# Review of a minibinder against an archaeal PRC-barrel protein

The starting design was a 64-residue, three-helix minibinder, and its target was a PRC-barrel domain-containing protein from Archaea, possibly a single domain of the full protein.

Target sequence: MKNTARHGQDMSAKLEGLPPNTATADSFAGKKVIDREGIEYGRVKHVHIDQDAMSVCGVTIHQGFHKDYYLSNDYIDKFSEEKLHLSRPPVRTGVPVVDIDGRKIGRVKRLHKNPDTSELESVEVGYGLGHSKILSKSEIWGVGEQVMLRMTKPEFKDAS

Starting design: SVDIKILLVIEVLEREEDLKLKIKRTKKLIENIKEKYPDDEEAKKVVEILEKKLRELEEEYRRQ

Backbone model:
């Protein structure tokens, strides 16, 4: 039975003295991710905790038919009842871009947003001397101080 | 009120079954809260609760 983990959740109540509105990790799944301008970036799928540091390190975000991607805690302003509020847009021009192994590729040169919804659809990544490539948002693995792609640097260079 | 991120971390901590690791992580969480919220009265109450839990965990570990 997969529900044996429900017995573990009763242990949260054993830390007596906490406020009665103690949140659980499950209560944050599905929250709408928005920035200060009201632009939507999807919904929280998972909250990630670095157990060595004992802190929230980021969230996995799901948005429609796009691949899930990671957003580091540096972009998280606060959680409210229905929403996760971002302190700044998750992808910006000038941000370094790295491959899945952390190798430097280039920088975000330009963002391509849906003109009606302002949703990010693709990014133009500048690399080398005057070169750039346009990648779908789905090729982004995660966003923090850098944008990490789902591909290796050789794969990036071979893509059309 | 207490930062909701702290409550999430406490929930994850409580699920840890390795006693030695749980002690280590409880200490780290206490340090984090004291560093980030040194003058917050609600955070001080959370620290007191966690410090009590830490003493209980350490006593349990000594009995093994």
């Amino acid at each position: 039975m997969k529900n044996t983990a429900r017995h573990g959740q009763d242990m949260s109540a054993k830390l007596e003295g906490l406020p009665p509105n103690t949140a659980t990790a499950d209560s944050f799944a599905g929250k709408k991710v928005i920035d200060r301008e009201g632009i939507e970036y999807g919904r929280v799928k998972h909250v990630h905790i670095d157990q060595d540091a004992m802190s929230v390190c980021g969230v996995t975000i799901h948005q429609g038919f796009h691949k899930d991607y990671y957003l580091s805690n540096d972009y998280i302003d606060k959680f409210s009842e229905e929403k996760l509020h971002l302190s700044r847009p998750p992808v910006r021009t000038g941000v370094p871009v790295v491959d899945i192994d952390g190798r430097k590729i280039g920088r975000v040169k330009r963002l391509h947003k849906n003109p009606d919804t302002s949703e990010l659809e693709s990014v133009e990544v500048g690399y080398g001397l005057g070169h750039s490539k346009i990648l779908s948002k789905s090729e982004i693995w995660g966003v923090g101080e850098q944008v990490m792609l789902r591909m290796t640097k050789p794969e990036f260079k071979d893509a059309s | 009120s207490v930062d909701i991120k702290i409550l999430l971390v406490i929930e994850v901590l409580e699920r840890e079954e390795d006693l030695k690791l749980k002690i280590k992580r409880t200490k780290k969480l206490i340090e984090n809260i004291k560093e980030k919220y040194p003058d917050d009265e609600e955070a001080k109450k959370v620290v007191e609760i966690l410090e009590k839990k830490l003493r209980e965990l350490e006593e349990e570990y000594r009995r093994q």

The binder laid its first helix across a largely hydrophobic face of the target. Along that helix, Ile4, Lys5, Leu8, Val9, Val12 and Leu13 covered a patch that included the target's Phe28, Val47, Ile49, Met54, Val56 and Phe79. From the second helix, Arg25, Lys28 and Asn32 met the target's stretch from Gln51 to Met54, while the third helix reached only the target's Leu15.

All structures and binding effects here were computed rather than measured, and may be mistaken. Each new design was made from the best one so far, called the working design, and compared with it.

Design 1. Ile49His changed the binder's third helix where it had rested against the target's Leu15. The modelled interface deteriorated, and the starting design was retained. No reliable binding pose emerged. Histidine is flatter and more polar than isoleucine, so it may have been a poorer partner for leucine or for the binder's own neighboring side chains.

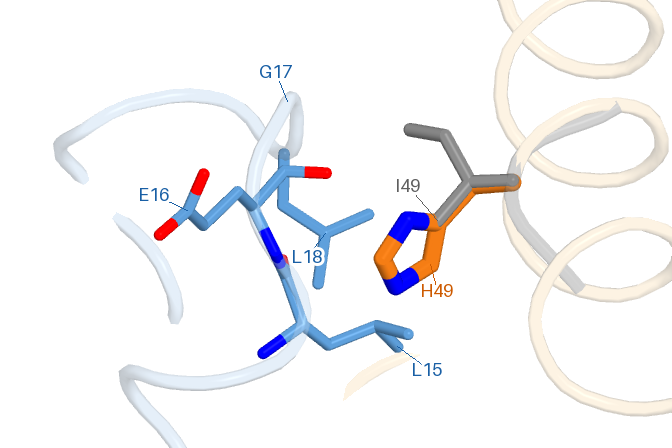
Ile49His overlaid on the starting pose near the target's Leu15, Glu16, Gly17 and Leu18, with the old side chain in gray, the new one in orange and target residues in blue. Throughout, dashed lines are the polar contacts of just the one model drawn; a bond that most other predictions lack is treated as absent in the text.

Design 2. Ala43Leu enlarged a third-helix residue that had no consistent contact with the target. The binder was predicted to bind much more tightly, and this became the working design. Leu43 also stayed clear of the target, but the pose shifted. The binder's Glu11 now hydrogen-bonded to the target's Ser27, its Val12 packed against Ala25, and its Arg15 hydrogen-bonded to the backbone of Thr24. The effect was apparently indirect, perhaps through altered packing between the binder's helices.

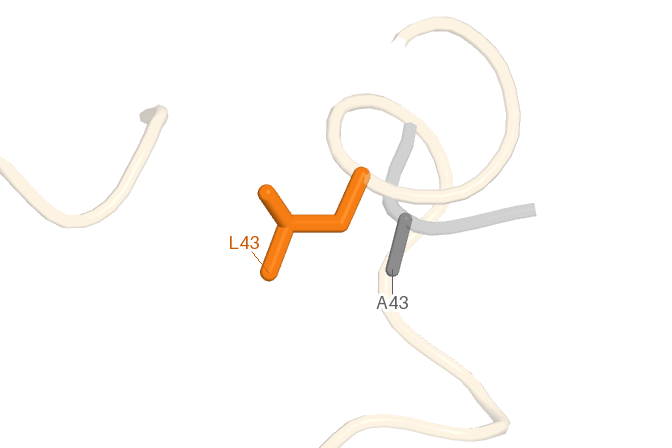
Ala43Leu in the binder, with no target residue close enough to be drawn.

Design 3. Lys28Arg altered a second-helix residue that lay against the target's Ala53 and Met54. It was predicted to destabilize the complex and was not kept. Arg28 preserved that packing and added a hydrogen bond to the backbone of the target's Asp52. However, the pose moved, separating the binder's Val12 from Ala25 and breaking the bond from its Arg15 to Thr24. The local gain seemed to cost more elsewhere than it was worth.

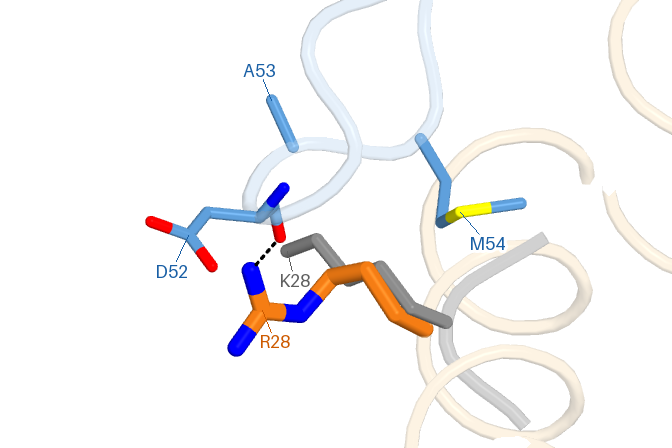
Lys28Arg beside the target's Asp52, Ala53 and Met54.

Design 4. Leu13Met replaced a first-helix side chain that packed against the target's Met54. Predicted binding became far weaker, and the model could not place the binder with confidence. Methionine is also hydrophobic, but it is unbranched and more flexible, and may have supported Met54 less firmly.

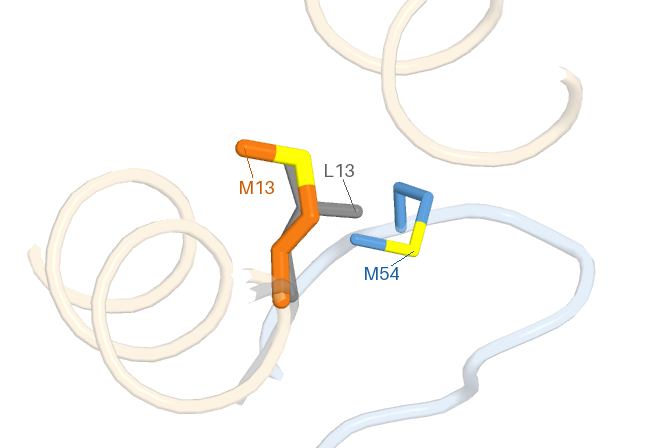
Leu13Met overlaid on the earlier pose, next to the target's Met54.

Design 5. Glu11Asn changed the first-helix residue that hydrogen-bonded to the target's Ser27. The modelled interface deteriorated sharply, leaving no dependable pose. Asparagine is shorter and uncharged, so it probably could not reach the Ser27 loop or accept hydrogen bonds there as effectively. It is also less favorable in a helix.

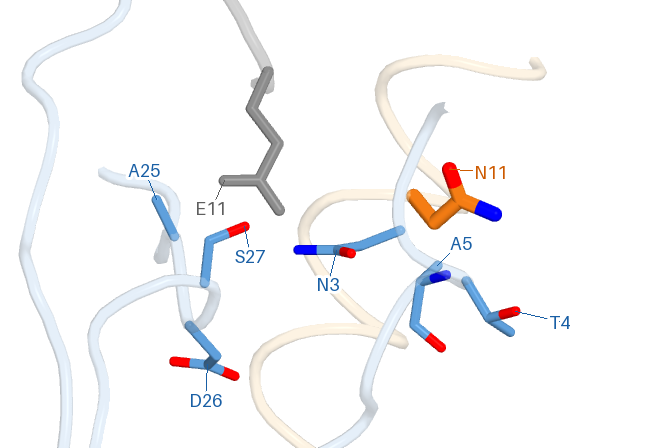
Glu11Asn overlaid on the earlier pose, with the target's Ala25, Asp26 and Ser27 among the residues shown.

Design 6. Glu14Gln removed a negative charge from the first helix, at a position with no steady target contact. The complex was predicted to be greatly destabilized, and its arrangement became uncertain. The contacts did not explain this. The charge might have helped the binder's own fold, or weakly attracted the target's nearby Lys2.

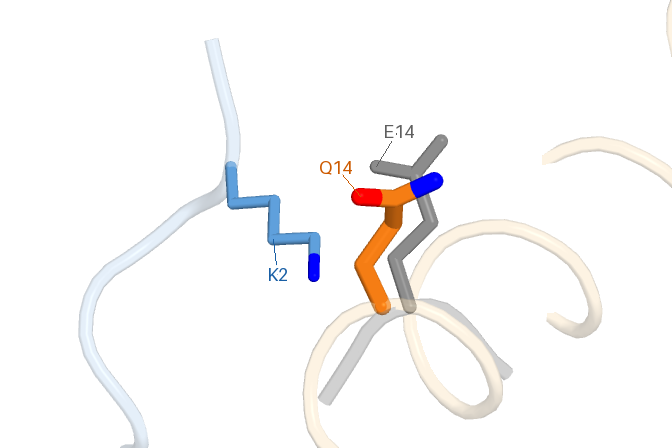
Glu14Gln overlaid on the earlier pose, near the target's Lys2.

Design 7. Glu14Asp kept the charge at the same non-contacting position but shortened the side chain. This design was also predicted to bind far more weakly and had no convincing pose. Neither glutamate's shape alone nor its charge alone had been enough. Both may have mattered, although no direct contact showed why.

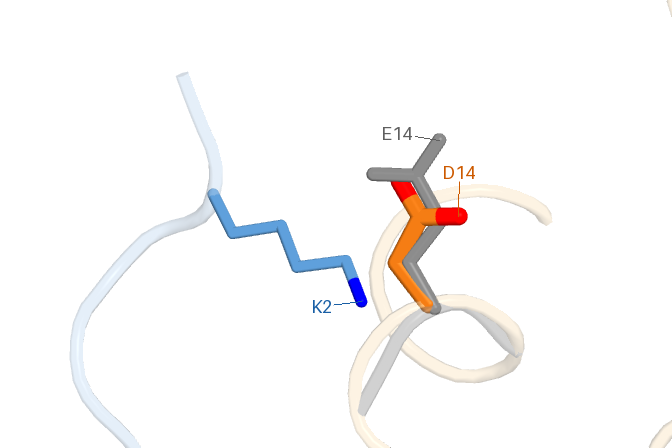
Glu14Asp overlaid on the earlier pose, with the target's Lys2.

Design 8. Leu13Ile put an isomer of leucine at the binder position facing the target's Met54. The modelled interface deteriorated severely, and no trustworthy placement was found. Isoleucine branches closer to the backbone, which changes its fit in a helix. Together with the methionine result, this suggested that the site depended on leucine's shape as well as its hydrophobicity.

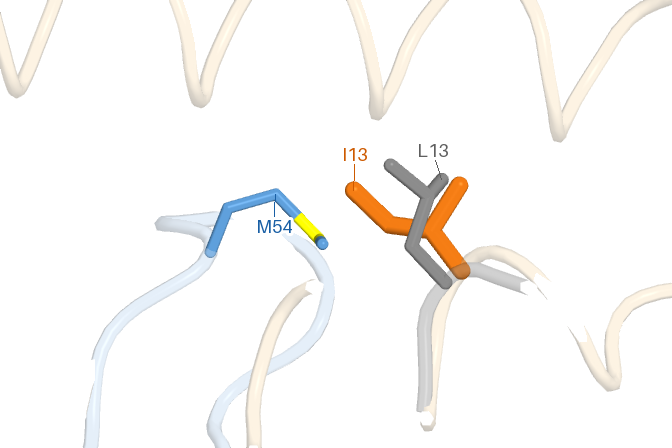
Leu13Ile overlaid on the earlier pose, beside the target's Met54.

Design 9. Leu8Gln introduced an amide in the middle of the first helix, where leucine had packed against the target's Ala25, Phe28 and Val47. Much weaker binding was predicted, with no settled pose. Burying an amide among these nonpolar side chains would probably strip it of water without supplying replacement hydrogen bonds.

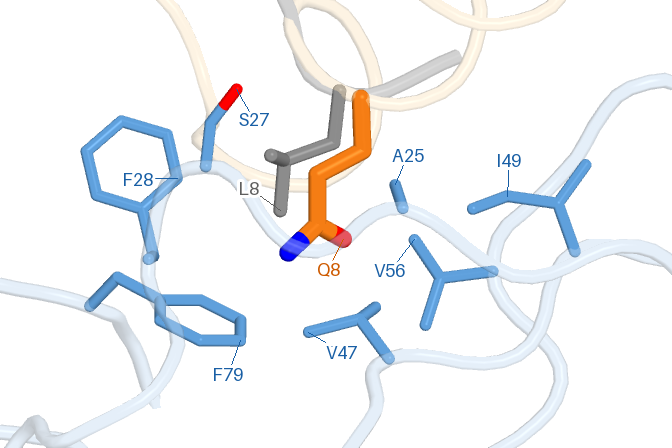
Leu8Gln overlaid on the earlier pose, among target residues including Ala25, Phe28, Val47 and Phe79.

Design 10. Ile4Arg placed a long, charged side chain near the binder's N-terminus, where isoleucine had touched the target's Phe28 and Phe79. The substitution was predicted to destabilize the complex heavily, and the binder's position was left unresolved. Arginine can stack on aromatic rings, but this spot seemed to suit a compact hydrocarbon better. The target's nearby Lys31 might also have repelled it.

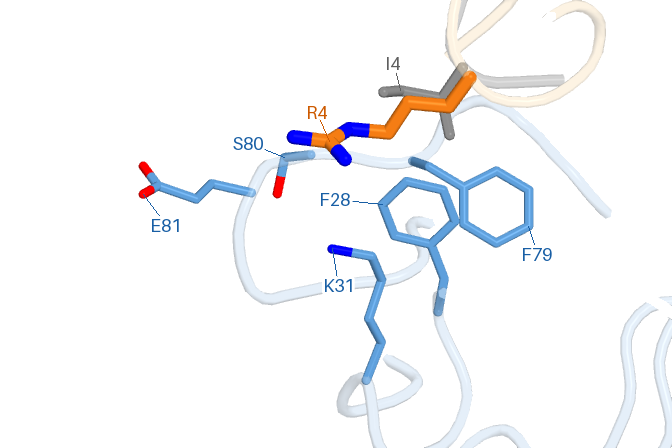
Ile4Arg overlaid on the earlier pose, near the target's Phe28, Lys31, Phe79, Ser80 and Glu81.

Design 11. Arg15Pro changed the far end of the first helix, where arginine had hydrogen-bonded to the backbone of the target's Thr24. The modelled interface deteriorated greatly and no credible pose remained. Proline cannot donate that bond, and it also lacks the backbone NH needed to continue a helix. Either loss could have contributed.

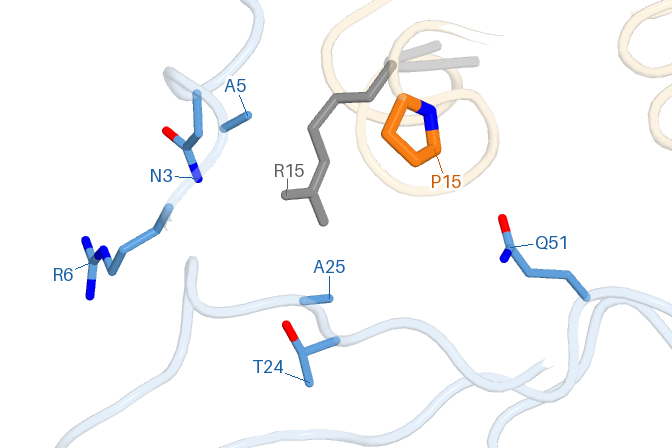
Arg15Pro overlaid on the earlier pose, with target residues including Thr24, Ala25 and Gln51.

Design 12. Val9Thr+Lys28Arg combined substitutions in the first and second helices. Val9 had packed against the target's Ile49, Met54 and Ser55, and Lys28 against Ala53 and Met54. The pair was predicted to bind far more weakly, and the model gave no reliable pose. Arg28 had already been unfavorable alone, but the larger loss here could have come from Thr9 or from the combination.

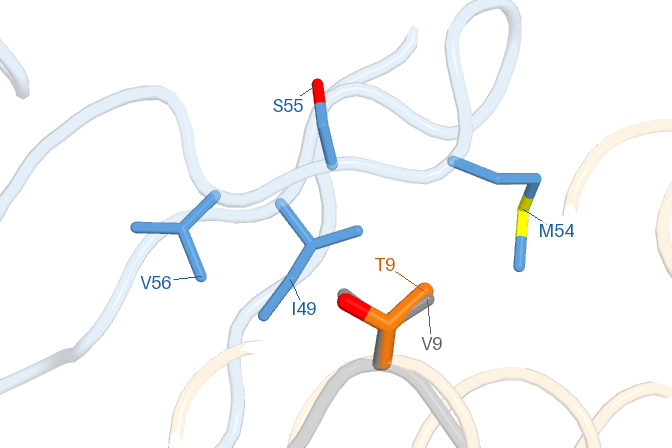
The Val9Thr substitution overlaid on the earlier pose, beside the target's Ile49, Met54, Ser55 and Val56.

Design 13. Lys5Glu+Val9Thr changed positions one turn apart on the first helix. Lys5 had lain against the target's Val56 and Phe79, and Val9 against Ile49, Met54 and Ser55. The modelled interface improved greatly, and both substitutions joined Leu43 in the working design. Glu5 and Thr9 kept their predecessors' packing partners. Elsewhere, the binder's Ile4 gained contact with the target's Ser80, its Leu8 with Phe79, and its Glu11 with Ala25, suggesting a more closely seated helix. Glutamate retains a short hydrocarbon stem for packing, and threonine has nearly the shape of valine. Neither was tested alone, so the gain belonged to the pair, although it showed that Thr9 could be accommodated.

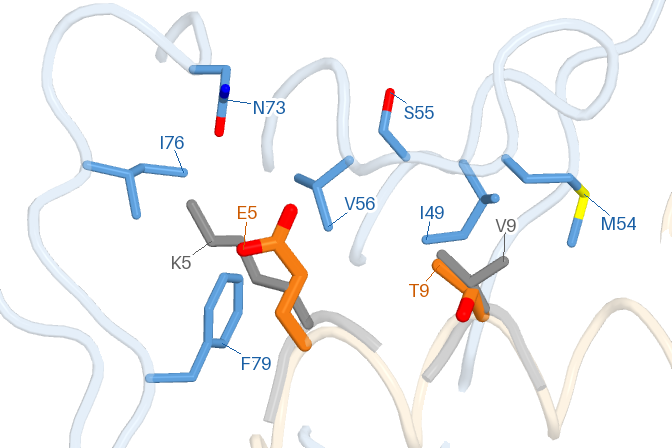
Lys5Glu+Val9Thr with target residues including Ile49, Met54, Ser55, Val56 and Phe79.

Design 14. Arg25Ser shortened a second-helix residue that hydrogen-bonded to the target's Gln51 and packed against both Gln51 and Met54. The complex was predicted to be far less stable, with no well-defined pose. Serine was probably too short to provide either the bond or the packing.

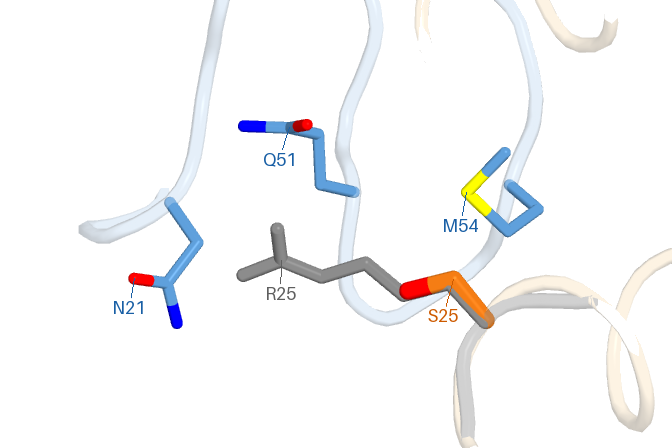
Arg25Ser overlaid on the earlier pose, near the target's Asn21, Gln51 and Met54.

Design 15. Arg25Met offered a long, nonpolar side chain in place of the same arginine contacts with the target's Gln51 and Met54. Predicted binding again weakened drastically, and the binder could not be placed reliably. Length alone appeared insufficient. Methionine lacks both the hydrogen-bond donors and the broad, flat end of arginine.

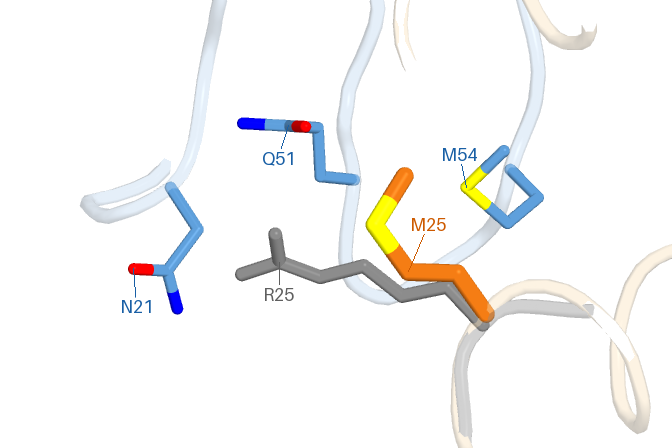
Arg25Met overlaid on the earlier pose, facing the target's Asn21, Gln51 and Met54.

Design 16. Leu29His changed a second-helix residue that only grazed the target's Met54. The modelled interface deteriorated steeply, yielding no clear pose. So slight a contact hardly accounted for the loss. Leu29 may have helped hold the binder's helices together, a role to which a polar ring would be less suited.

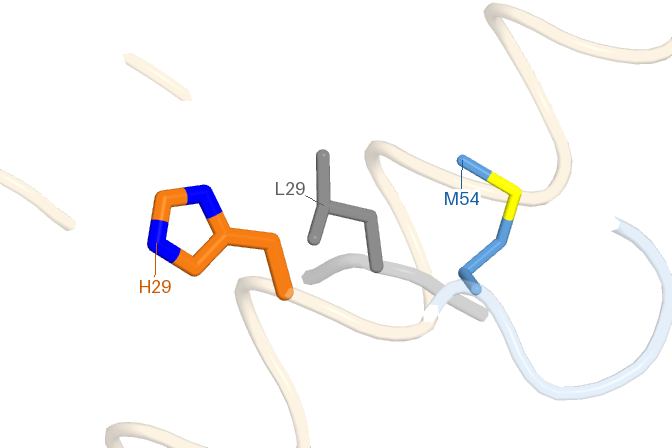
Leu29His overlaid on the earlier pose, next to the target's Met54.

Design 17. Arg15Lys+Arg25Phe replaced an arginine in each of the first two helices. Arg15 had hydrogen-bonded to the backbone of the target's Thr24 and, in the working design, formed a salt bridge with Asp26. Arg25 had bonded to Gln51 and packed against it and Met54. The design was predicted to bind more weakly and was set aside. Lys15 only brushed Thr24 and Asp26, while Phe25 kept the packing but lost the hydrogen bond. The binder's Ser1 gained a backbone-to-backbone hydrogen bond with the target's Phe79, and its Leu29 packed against Met54. A flat ring may have partly stood in for arginine, but the lost polar contacts apparently outweighed the gains. The two substitutions' separate effects remained unknown.

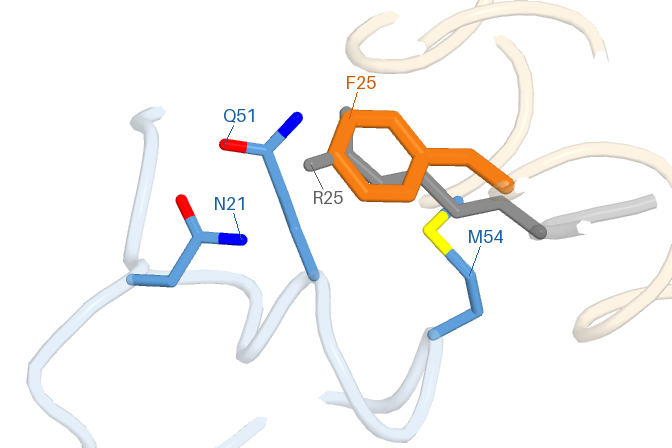
The Arg25Phe substitution beside the target's Asn21, Gln51 and Met54.

The best design overall was Design 13, carrying Lys5Glu+Val9Thr+Ala43Leu. It was predicted to bind much more tightly than the starting design, and its interface was modelled with confidence.

Final design: SVDIEILLTIEVLEREEDLKLKIKRTKKLIENIKEKYPDDEELKKVVEILEKKLRELEEEYRRQ

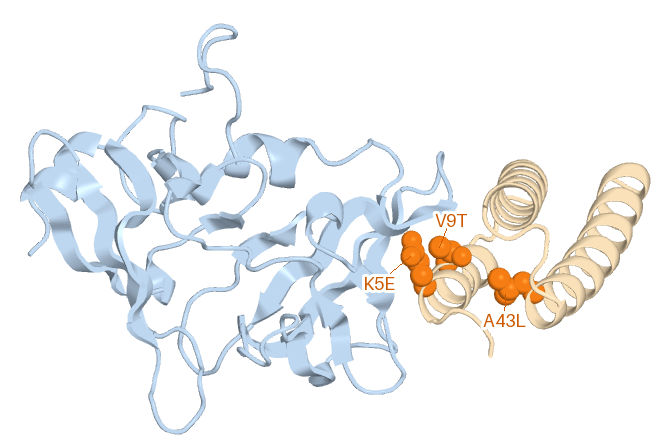
The whole final complex, with the target in pale blue, the binder in pale orange and the side chains that differ from the start as orange spheres.

For this target, the predictions favored a helix with closely fitting aliphatic side chains along the hydrophobic face. The binder's Ile4 and Leu8 covered the target's Phe28 and Phe79, with Leu8 also reaching Ala25 and Val47, and its Val12 lay against Ala23, Ala25, Ile49 and Gln51. Glu5 over the target's Val56 and Phe79 and Thr9 over Ile49, Met54 and Ser55 were favored as a pair.

Around that core, the models preferred long polar side chains. The binder's Glu11 bonded to the target's Ser27 and the backbone of Asp26 and Ser27, despite lying close to Asp26's negative charge. Arg15 engaged the target's Thr24 and Asp26, and Arg25 engaged Gln51. Lys28 packed against the target's Ala53 and Met54, while Asn32, which was never varied, bonded to their backbone. Leucine at binder positions 13, 29 and 43 and glutamate at 14 were also favored, even with little or no direct contact in the final model.

The predictions argued against arginine at binder position 4, glutamine at 8, a shorter side chain at 11, proline at 15, and serine or methionine at 25. They also warned against assuming that conservative swaps at 13, 14 or 28 were harmless, or that an added hydrogen bond would help if it pulled the first helix off its other contacts.